Scientist: The target is a bacterial plasmid stabilization protein: MGEKFIEFHPAALEEAEAARDWYAERSLVASKAFVSELIHAVEQLVEAPMRRPQYDADTRRYVFSRFPFSLIYRILGKKIQIVAVAHTKRKPQYWRDR

The starting binder is a nanobody, numbered sequentially along its chain: QVQLVESGGALVQPGGSLRLSCAASGFTFDPVAMSWYRQAPGKEREWVAAILWDDGSTSYEDSVKGRFTISRDDARNTVYLQMNSLKPEDTAVYYCARLGRRKNIFILYWGQGTQVTVSS

Predicted complex (target, then binder):
Amino acid sequence: MGEKFIEFHPAALEEAEAARDWYAERSLVASKAFVSELIHAVEQLVEAPMRRPQYDADTRRYVFSRFPFSLIYRILGKKIQIVAVAHTKRKPQYWRDR
Amino acid sequence: QVQLVESGGALVQPGGSLRLSCAASGFTFDPVAMSWYRQAPGKEREWVAAILWDDGSTSYEDSVKGRFTISRDDARNTVYLQMNSLKPEDTAVYYCARLGRRKNIFILYWGQGTQVTVSS
């Protein structure tokens, strides 16, 4: 079984860390649940990147079940890149220059 | 050489218990999480349980909550899945998976699996 990997755009990683920290200031339980769901999402995307629906011309979207966030990602040949950890209230396609 | 080696799969009667082990070696990426997955014949692989490396937080798929417990032994670099009250629908090949990190790169490694059969 070969290794598979995924890359976070630096801005997406910052968004993930900011969300984790925001929840941690309010509820440690919520922060841990957010991180757990993020890790689960990453594992699913690495395993089956084509399973999630196309969102715009070159991105796909994984919607979280328990938090108002989505992972926005694209497939670049053999590389999978998460371009946003996007809160549902953010402007659509704000990541497009990433 | 990086390795994940599952062990402990067996044939067991309904209501029985098993403990699976997943020993990890040769990894240089920082550990983020280890997970158990399972795949029954003709079905897609499904997530079962996970444990996070930072704080030891655990999570479980709804159908196994209260019956399965994931744990880790850092000294042996091993993760366990204690499976109690086993049911025929738990029959599957169980795989461990390890998520590692280096900066902004995350890498997922899989073991080869261990067979669990629950049958009377």

Where does it sit?

Colleague: Its CDR3 loop pairs with the target strand around F5 to F8, while CDR1, CDR2 and the framework cover a target helix running from K32 past I39 and V42 to the acidic E43 and E47. All the structures and outcomes here are computed predictions, unverified by measurement.

Scientist: Might a candidate with R101M, F106L and I107Y be expected to bind more poorly?

Colleague: Yes, far poorer binding is expected. M101 still touches target L13 but cannot keep arginine's salt bridge to target E17. L106 retains the backbone hydrogen bond to target I6, and Y107 stays against target F5. The lost charge pair may matter, but the three changes cannot be separated.

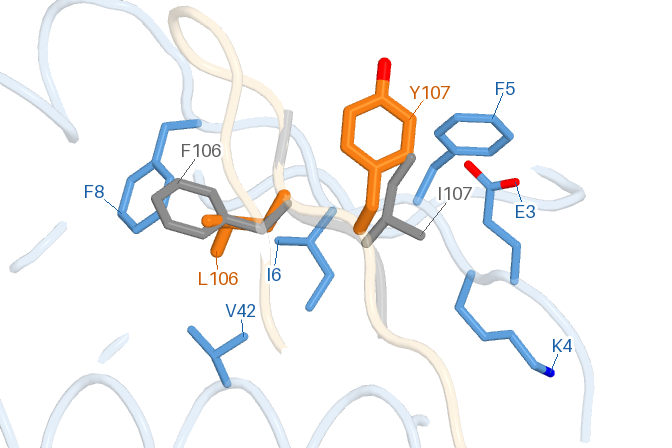
F106L and I107Y, with old side chains in gray, new ones in orange, and target residues including F5, I6, F8 and V42 in blue. Dashes in these pictures mark polar contacts in a single prediction; some don't hold up in repeat predictions, and the text doesn't count them.

Scientist: Should I expect S35R to boost binding?

Colleague: No, expect a decline. In CDR1, serine hydrogen-bonds to target E43. Arginine makes a salt bridge there and a hydrogen bond to target H40, but framework residues Y37 and W110 lose their bonds to target E43 and E47, respectively. The larger side chain may disturb its neighbours.

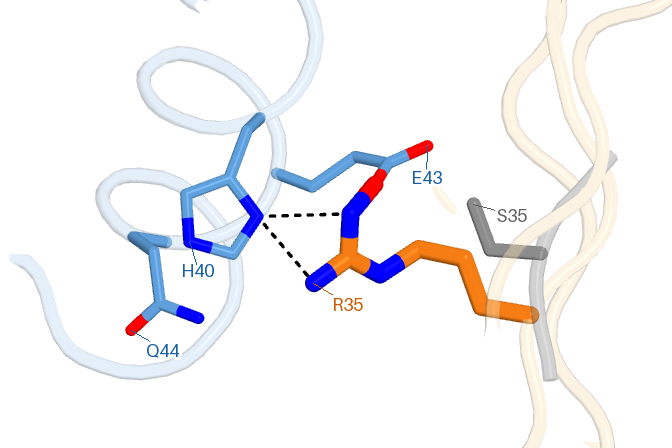
S35R beside target H40, E43 and Q44.

Scientist: Would ordering L52D with D55T be likely to give me a better binder?

Colleague: Yes, a better one is predicted, and this becomes the best design so far. In CDR2, D52 trades leucine's packing against target S36 and I39 for a hydrogen bond to S36, while T55 gives up the salt bridge to target K32. Binder Y37 gains contacts with target E43, Q44 and E47, although binder W110 loses its bond to that last residue.

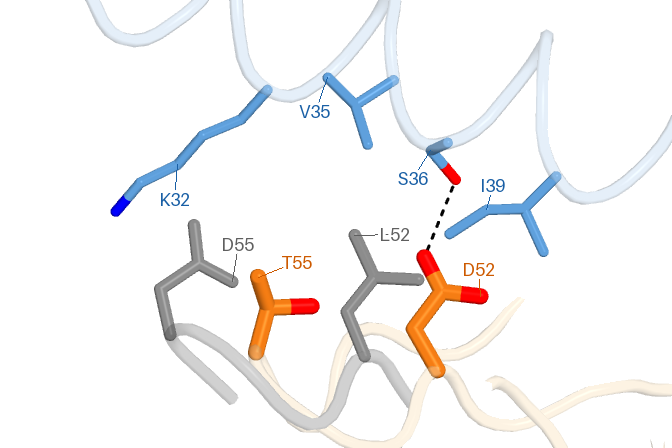
L52D and D55T with target K32, V35, S36 and I39.

Scientist: Keeping those two, how would predicted binding shift with A33E, F106Y and L108E?

Colleague: It would likely weaken greatly, and the binder cannot be placed reliably. Beforehand, binder A33 lies near target E43, F106 rests on target I6, F8 and V42, and L108 on target E43, V46 and E47. Two new glutamates beside that acidic patch could plausibly be repelled.

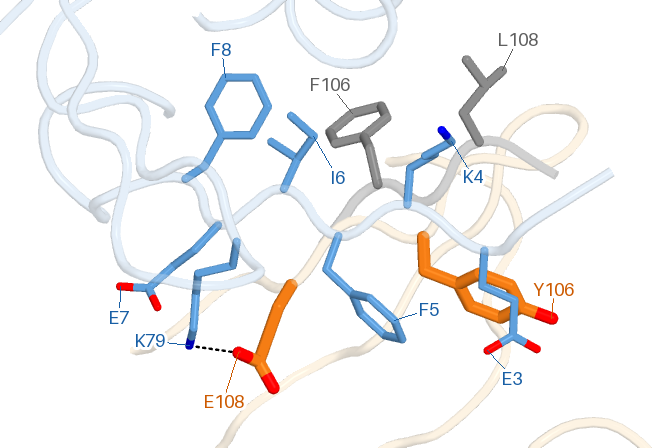
F106Y and L108E with target residues E3 to F8 and K79.

Scientist: Does combining S35R, L99N and L108H impair modelled binding?

Colleague: Yes, severely, leaving no trustworthy arrangement from which to read contacts. The candidate replaces the serine bonded to target E43 and two CDR3 leucines: L99, which grazes the helix, and L108, which covers target V46. S35R is already unfavourable in the starting design, and losing hydrophobic surface may add to that.

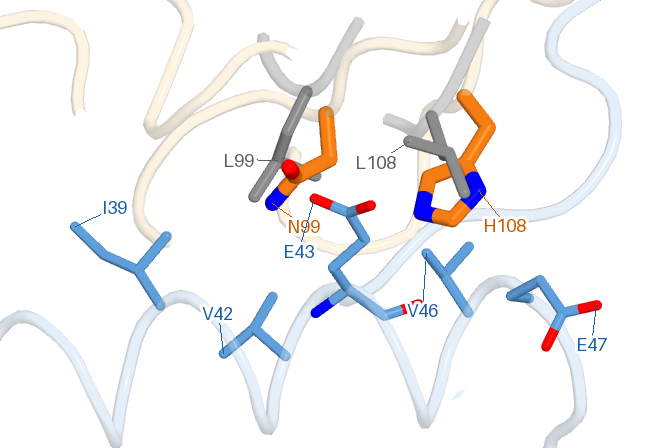
L108H and L99N, overlaid on the earlier design's pose, with target I39, V42, E43, V46 and E47.

Scientist: Might L99N, I105V and Y109N together be expected to bind more poorly?

Colleague: Yes, the prediction is much poorer, again without a dependable placement. Of the residues replaced, only I105 has a firm footing, on target F5 and E7. L99 makes glancing contact and Y109 nothing steady, so the contacts hardly explain so large a drop.

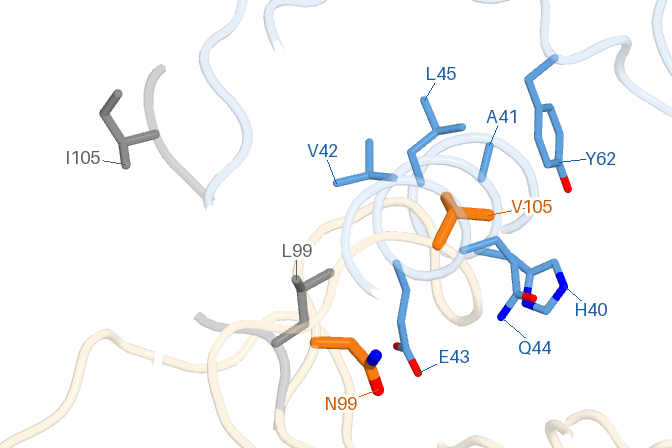
I105V and L99N, overlaid on the earlier design's pose, with target H40 to L45 and Y62.

Scientist: Should I expect a boost from D52L with T55S?

Colleague: No, expect about the same binding, so D52 and T55 stay. Leucine regains its packing on target S36 and I39 in place of the hydrogen bond, and S55, like threonine, has no steady partner. This candidate differs from the start only at binder position 55, which suggests that the earlier gain owes more to removing D55 than to adding D52.

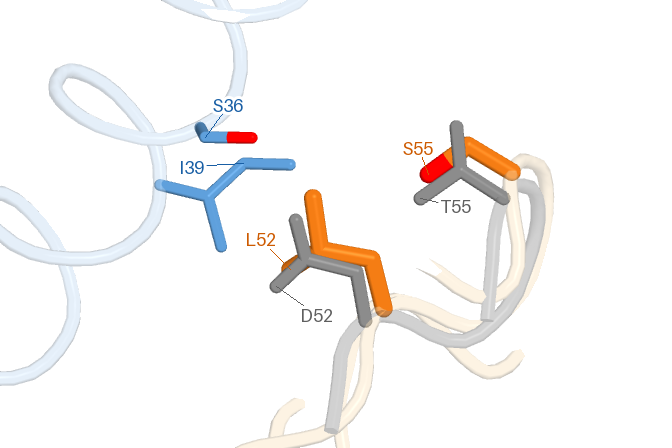
D52L and T55S with target S36 and I39.

Scientist: Would ordering L108P be likely to improve on what I have?

Colleague: No, it should be a worse binder. Leucine spans target E43, V46 and E47, whereas proline touches target K4 and V46. Binder Y37 also loses its hydrogen bonds to target E43 and Q44. Proline probably lacks the reach to cover this end of the helix.

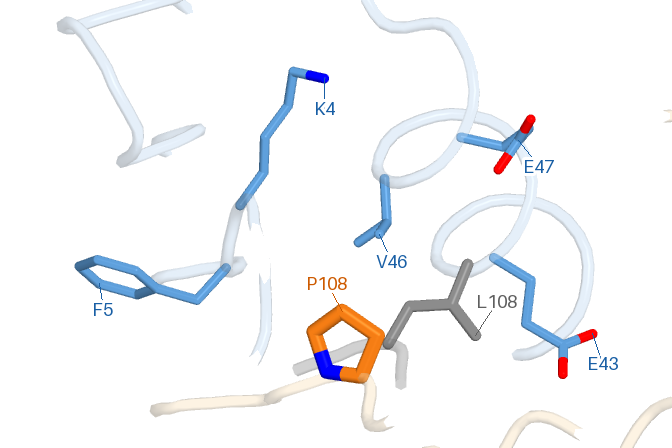
L108P among target K4, F5, E43, V46 and E47.

Scientist: How would modelled binding shift if the binder took on N104M and F106I?

Colleague: It would likely weaken sharply. M104 keeps the backbone pairing with target F8 and adds packing on target F8, P10 and L13, but loses asparagine's side-chain bond to the F8 backbone. I106 touches the same residues as phenylalanine. Either the lost bond or the lost aromatic ring could be responsible.

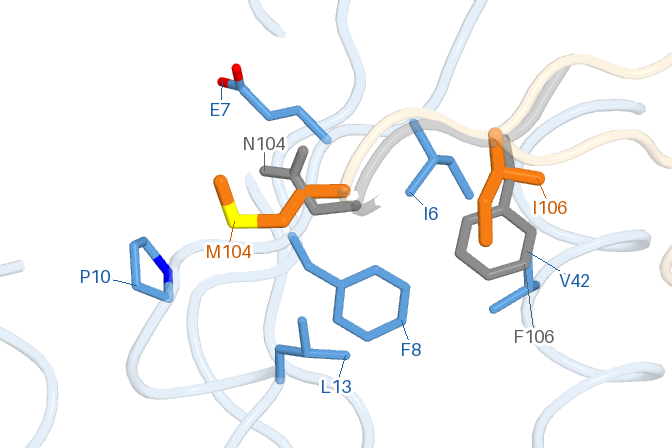
F106I and N104M with target I6, F8, P10, L13 and V42.

Scientist: Does S57I impair predicted binding?

Colleague: No, it should improve binding, and it joins the best design so far. Serine at this CDR2 position has no stable contact, while isoleucine lies against target K32. Lysine has a long hydrocarbon stem beneath its charge, which probably suits a hydrophobic neighbour.

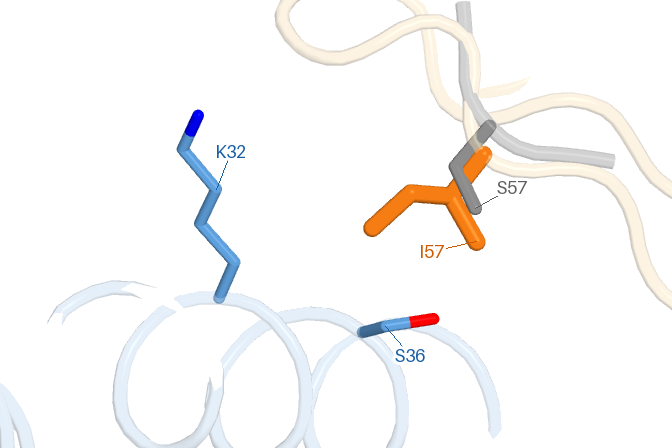
S57I beside target K32 and S36.

Scientist: Might adding T55V and I105L be expected to weaken binding?

Colleague: Yes, much weaker binding is expected. Binder T55 now touches target K32, and valine extends that to target V35. However, L105 keeps target F5 while letting go of E7, and binder I107 loses target E3. A poorer fit along the strand may outweigh the added helix contact.

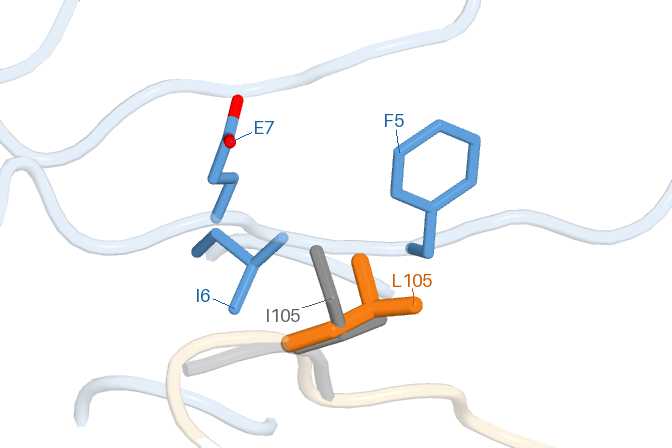
I105L with target F5, I6 and E7.

Scientist: Should I expect D52N and L108V to boost binding?

Colleague: No, expect a steep decline. N52 still hydrogen-bonds to target S36 but no longer packs against it. V108 holds target V46 without reaching E43 or E47, and binder Y37 loses its packing on target E43. Valine may be too short, though neither change is seen alone.

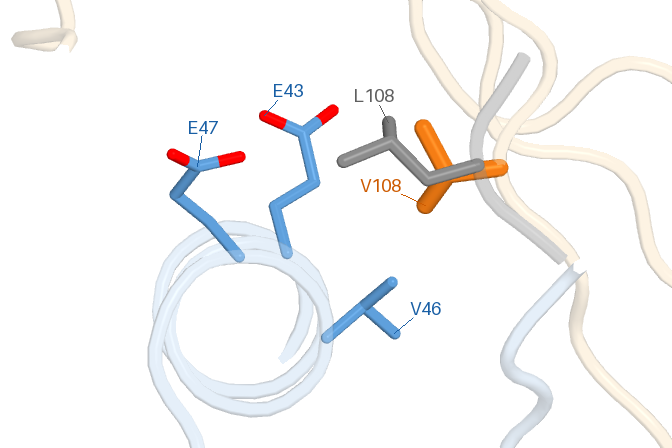
L108V with target E43, V46 and E47.

Scientist: Would ordering A33R, G100A and I107K be likely to give me a better binder?

Colleague: Yes, a better binder is predicted, and all three carry forward. Where alanine only brushes the helix, R33 lies across target I39 and H40, hydrogen-bonds to that histidine and forms a salt bridge with target E43. A100, like glycine, has no steady contact, and K107 keeps target F5 but loses E3. R33 offers the most visible explanation, although its share is not isolated.

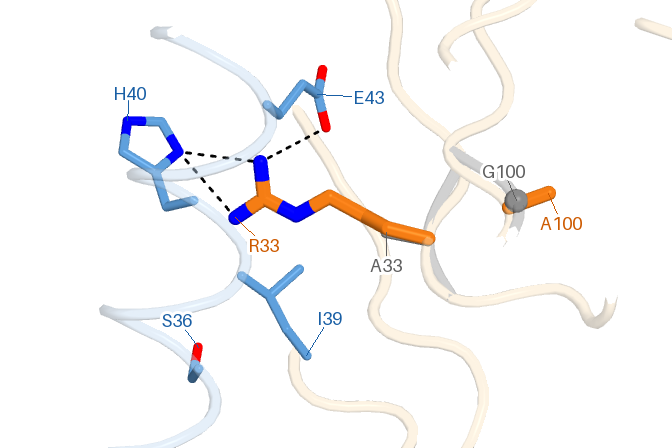
A33R and G100A with target S36, I39, H40 and E43.

Scientist: From there, how would predicted binding shift with F106Y?

Colleague: It would probably not shift, so phenylalanine stays. Tyrosine preserves both the backbone bond to target I6 and the packing on target I6, F8 and V42. Its ring appears to do the same job, with no evident benefit from the hydroxyl.

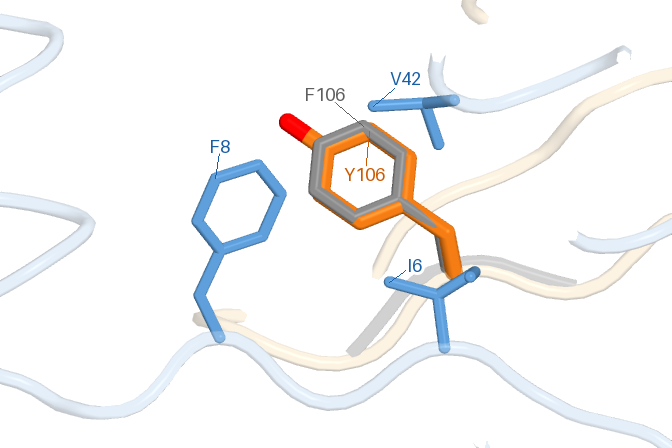
F106Y against target I6, F8 and V42.

Scientist: Does N104Y impair modelled binding?

Colleague: No, binding should be about the same, and N104 is retained. Tyrosine keeps the backbone pairing but exchanges the side-chain bond to target F8 for packing on target F8, P10 and L13. Methionine makes the same exchange, which points toward F106I as the likelier problem in that earlier pair.

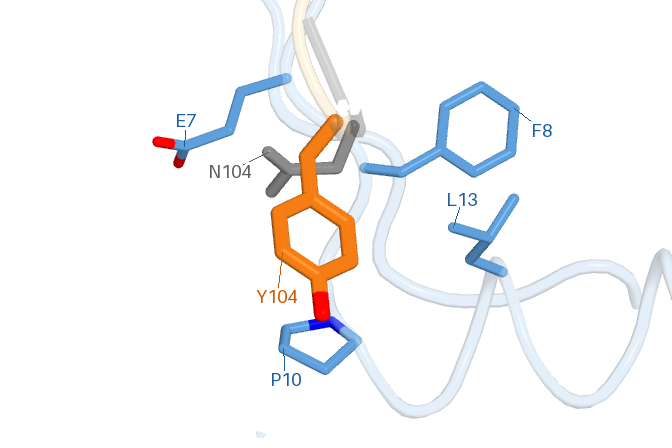
N104Y with target E7, F8, P10 and L13.

Scientist: Might S35V with L108K be expected to bind more poorly?

Colleague: Yes, poorer binding is expected. K108 forms salt bridges with target E43 and E47, but V35 cannot make serine's hydrogen bond to E43. Binder Y37 also loses its packing on both glutamates and its bond to target Q44. The new charge pairs apparently do not repay those losses.

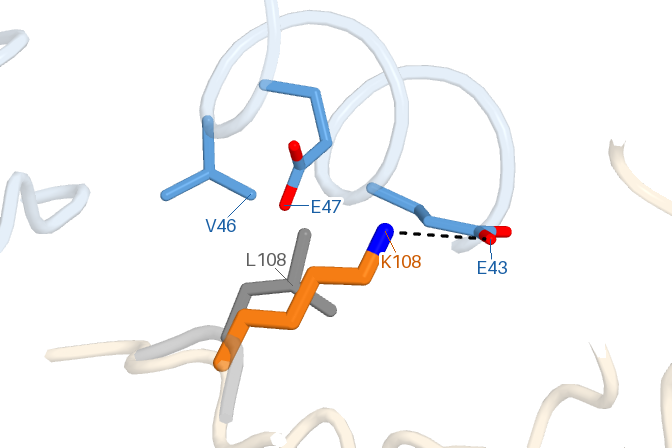
L108K beside target E43, V46 and E47.

Scientist: Should I expect a boost from R33W, D52G and I57E?

Colleague: No, expect a large decline. W33 covers target S36, I39 and H40 but lacks arginine's polar links to target H40 and E43. G52 gives up the bond to target S36, which E57 now supplies from a position that previously only skimmed the helix. Losing the salt bridge is one plausible cause.

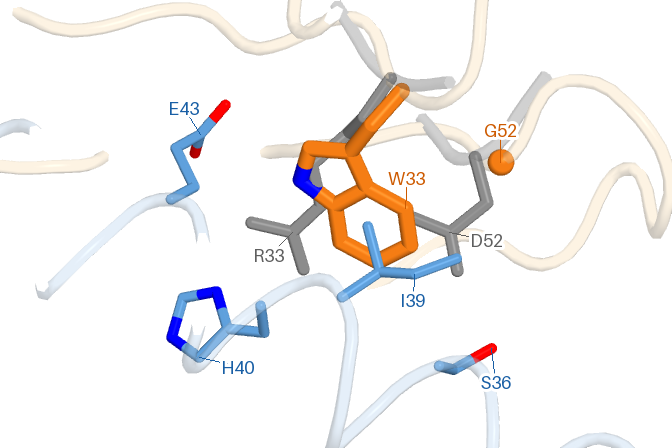
R33W and D52G with target S36, I39, H40 and E43.

Scientist: Would ordering D52F, F106L and L108N be likely to get me a better binder?

Colleague: No, a far worse one is predicted. F52 replaces the hydrogen bond with packing on target S36 and I39, and L106 keeps phenylalanine's partners. N108 retains only target V46, while binder Y37 loses its bond to target Q44. Smaller side chains at 106 and 108 may fill the interface less well.

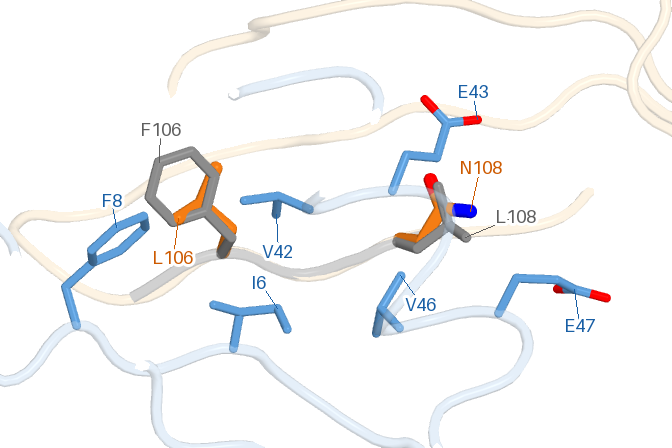
F106L and L108N with target I6, F8, V42, E43, V46 and E47.

Scientist: Does T55W with F106K impair predicted binding?

Colleague: Yes, it should be badly impaired. W55 touches target K32 as threonine does. K106 keeps its backbone bond but loses the packing on target I6, F8 and V42, and binder N104 loses both bonds to target F8. A charge probably suits this hydrophobic patch poorly and loosens the strand pairing.

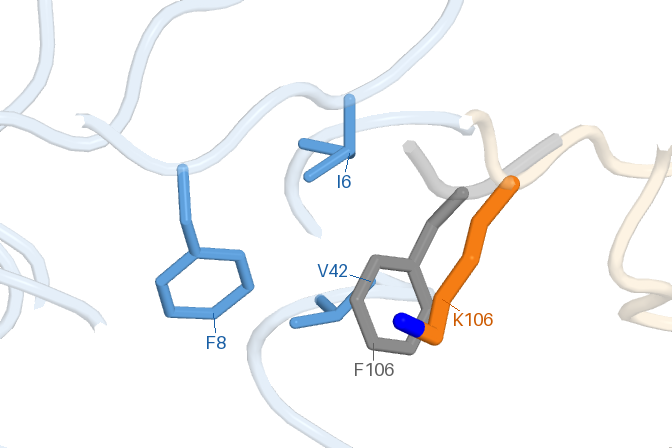
F106K with target I6, F8 and V42.

Scientist: Which design comes out best overall?

Colleague: The one carrying A33R, L52D, D55T, S57I, G100A and I107K. It is predicted to bind far better than the start, with a confidently modelled interface. Its sequence is: QVQLVESGGALVQPGGSLRLSCAASGFTFDPVRMSWYRQAPGKEREWVAAIDWDTGITSYEDSVKGRFTISRDDARNTVYLQMNSLKPEDTAVYYCARLARRKNIFKLYWGQGTQVTVSS

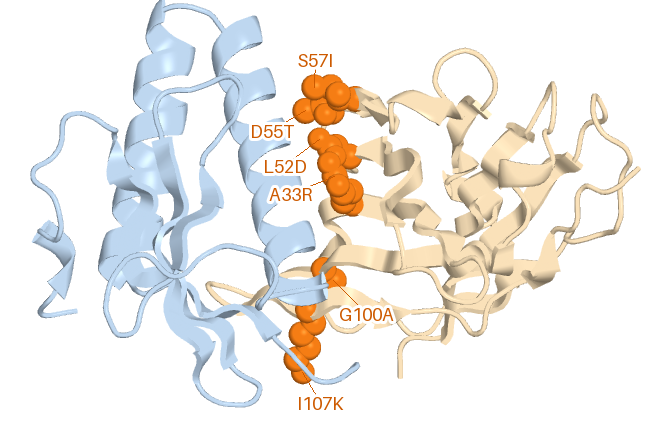
The whole final complex, with the target in pale blue, the binder in pale orange and side chains that differ from the start as orange spheres.

Scientist: So what does this target want from a binder?

Colleague: The predictions favour a CDR3 that pairs with the target strand through the backbones of binder positions 104 and 106. Position 104 accepts asparagine or tyrosine, while 106 does best with an aromatic ring over target I6, F8 and V42. They also favour keeping I105 on target F5 and E7, and L108 across target E43, V46 and E47.

Along the helix, they favour surrounding target E43 with binder R33, the small polar S35 and Y37, while framework E44 and R45 pair with target R51 and E47, respectively. In CDR2, they favour isoleucine at 57, a small neutral polar residue at 55, and either aspartate or leucine at 52.

They argue against arginine at binder position 35, acidic residues facing target E43, a nonaromatic residue at 106 and replacing L108, though much of that evidence comes from combined changes. An extra salt bridge is no guarantee: candidates that gain one while disturbing Y37's hydrogen bonds are predicted to bind worse.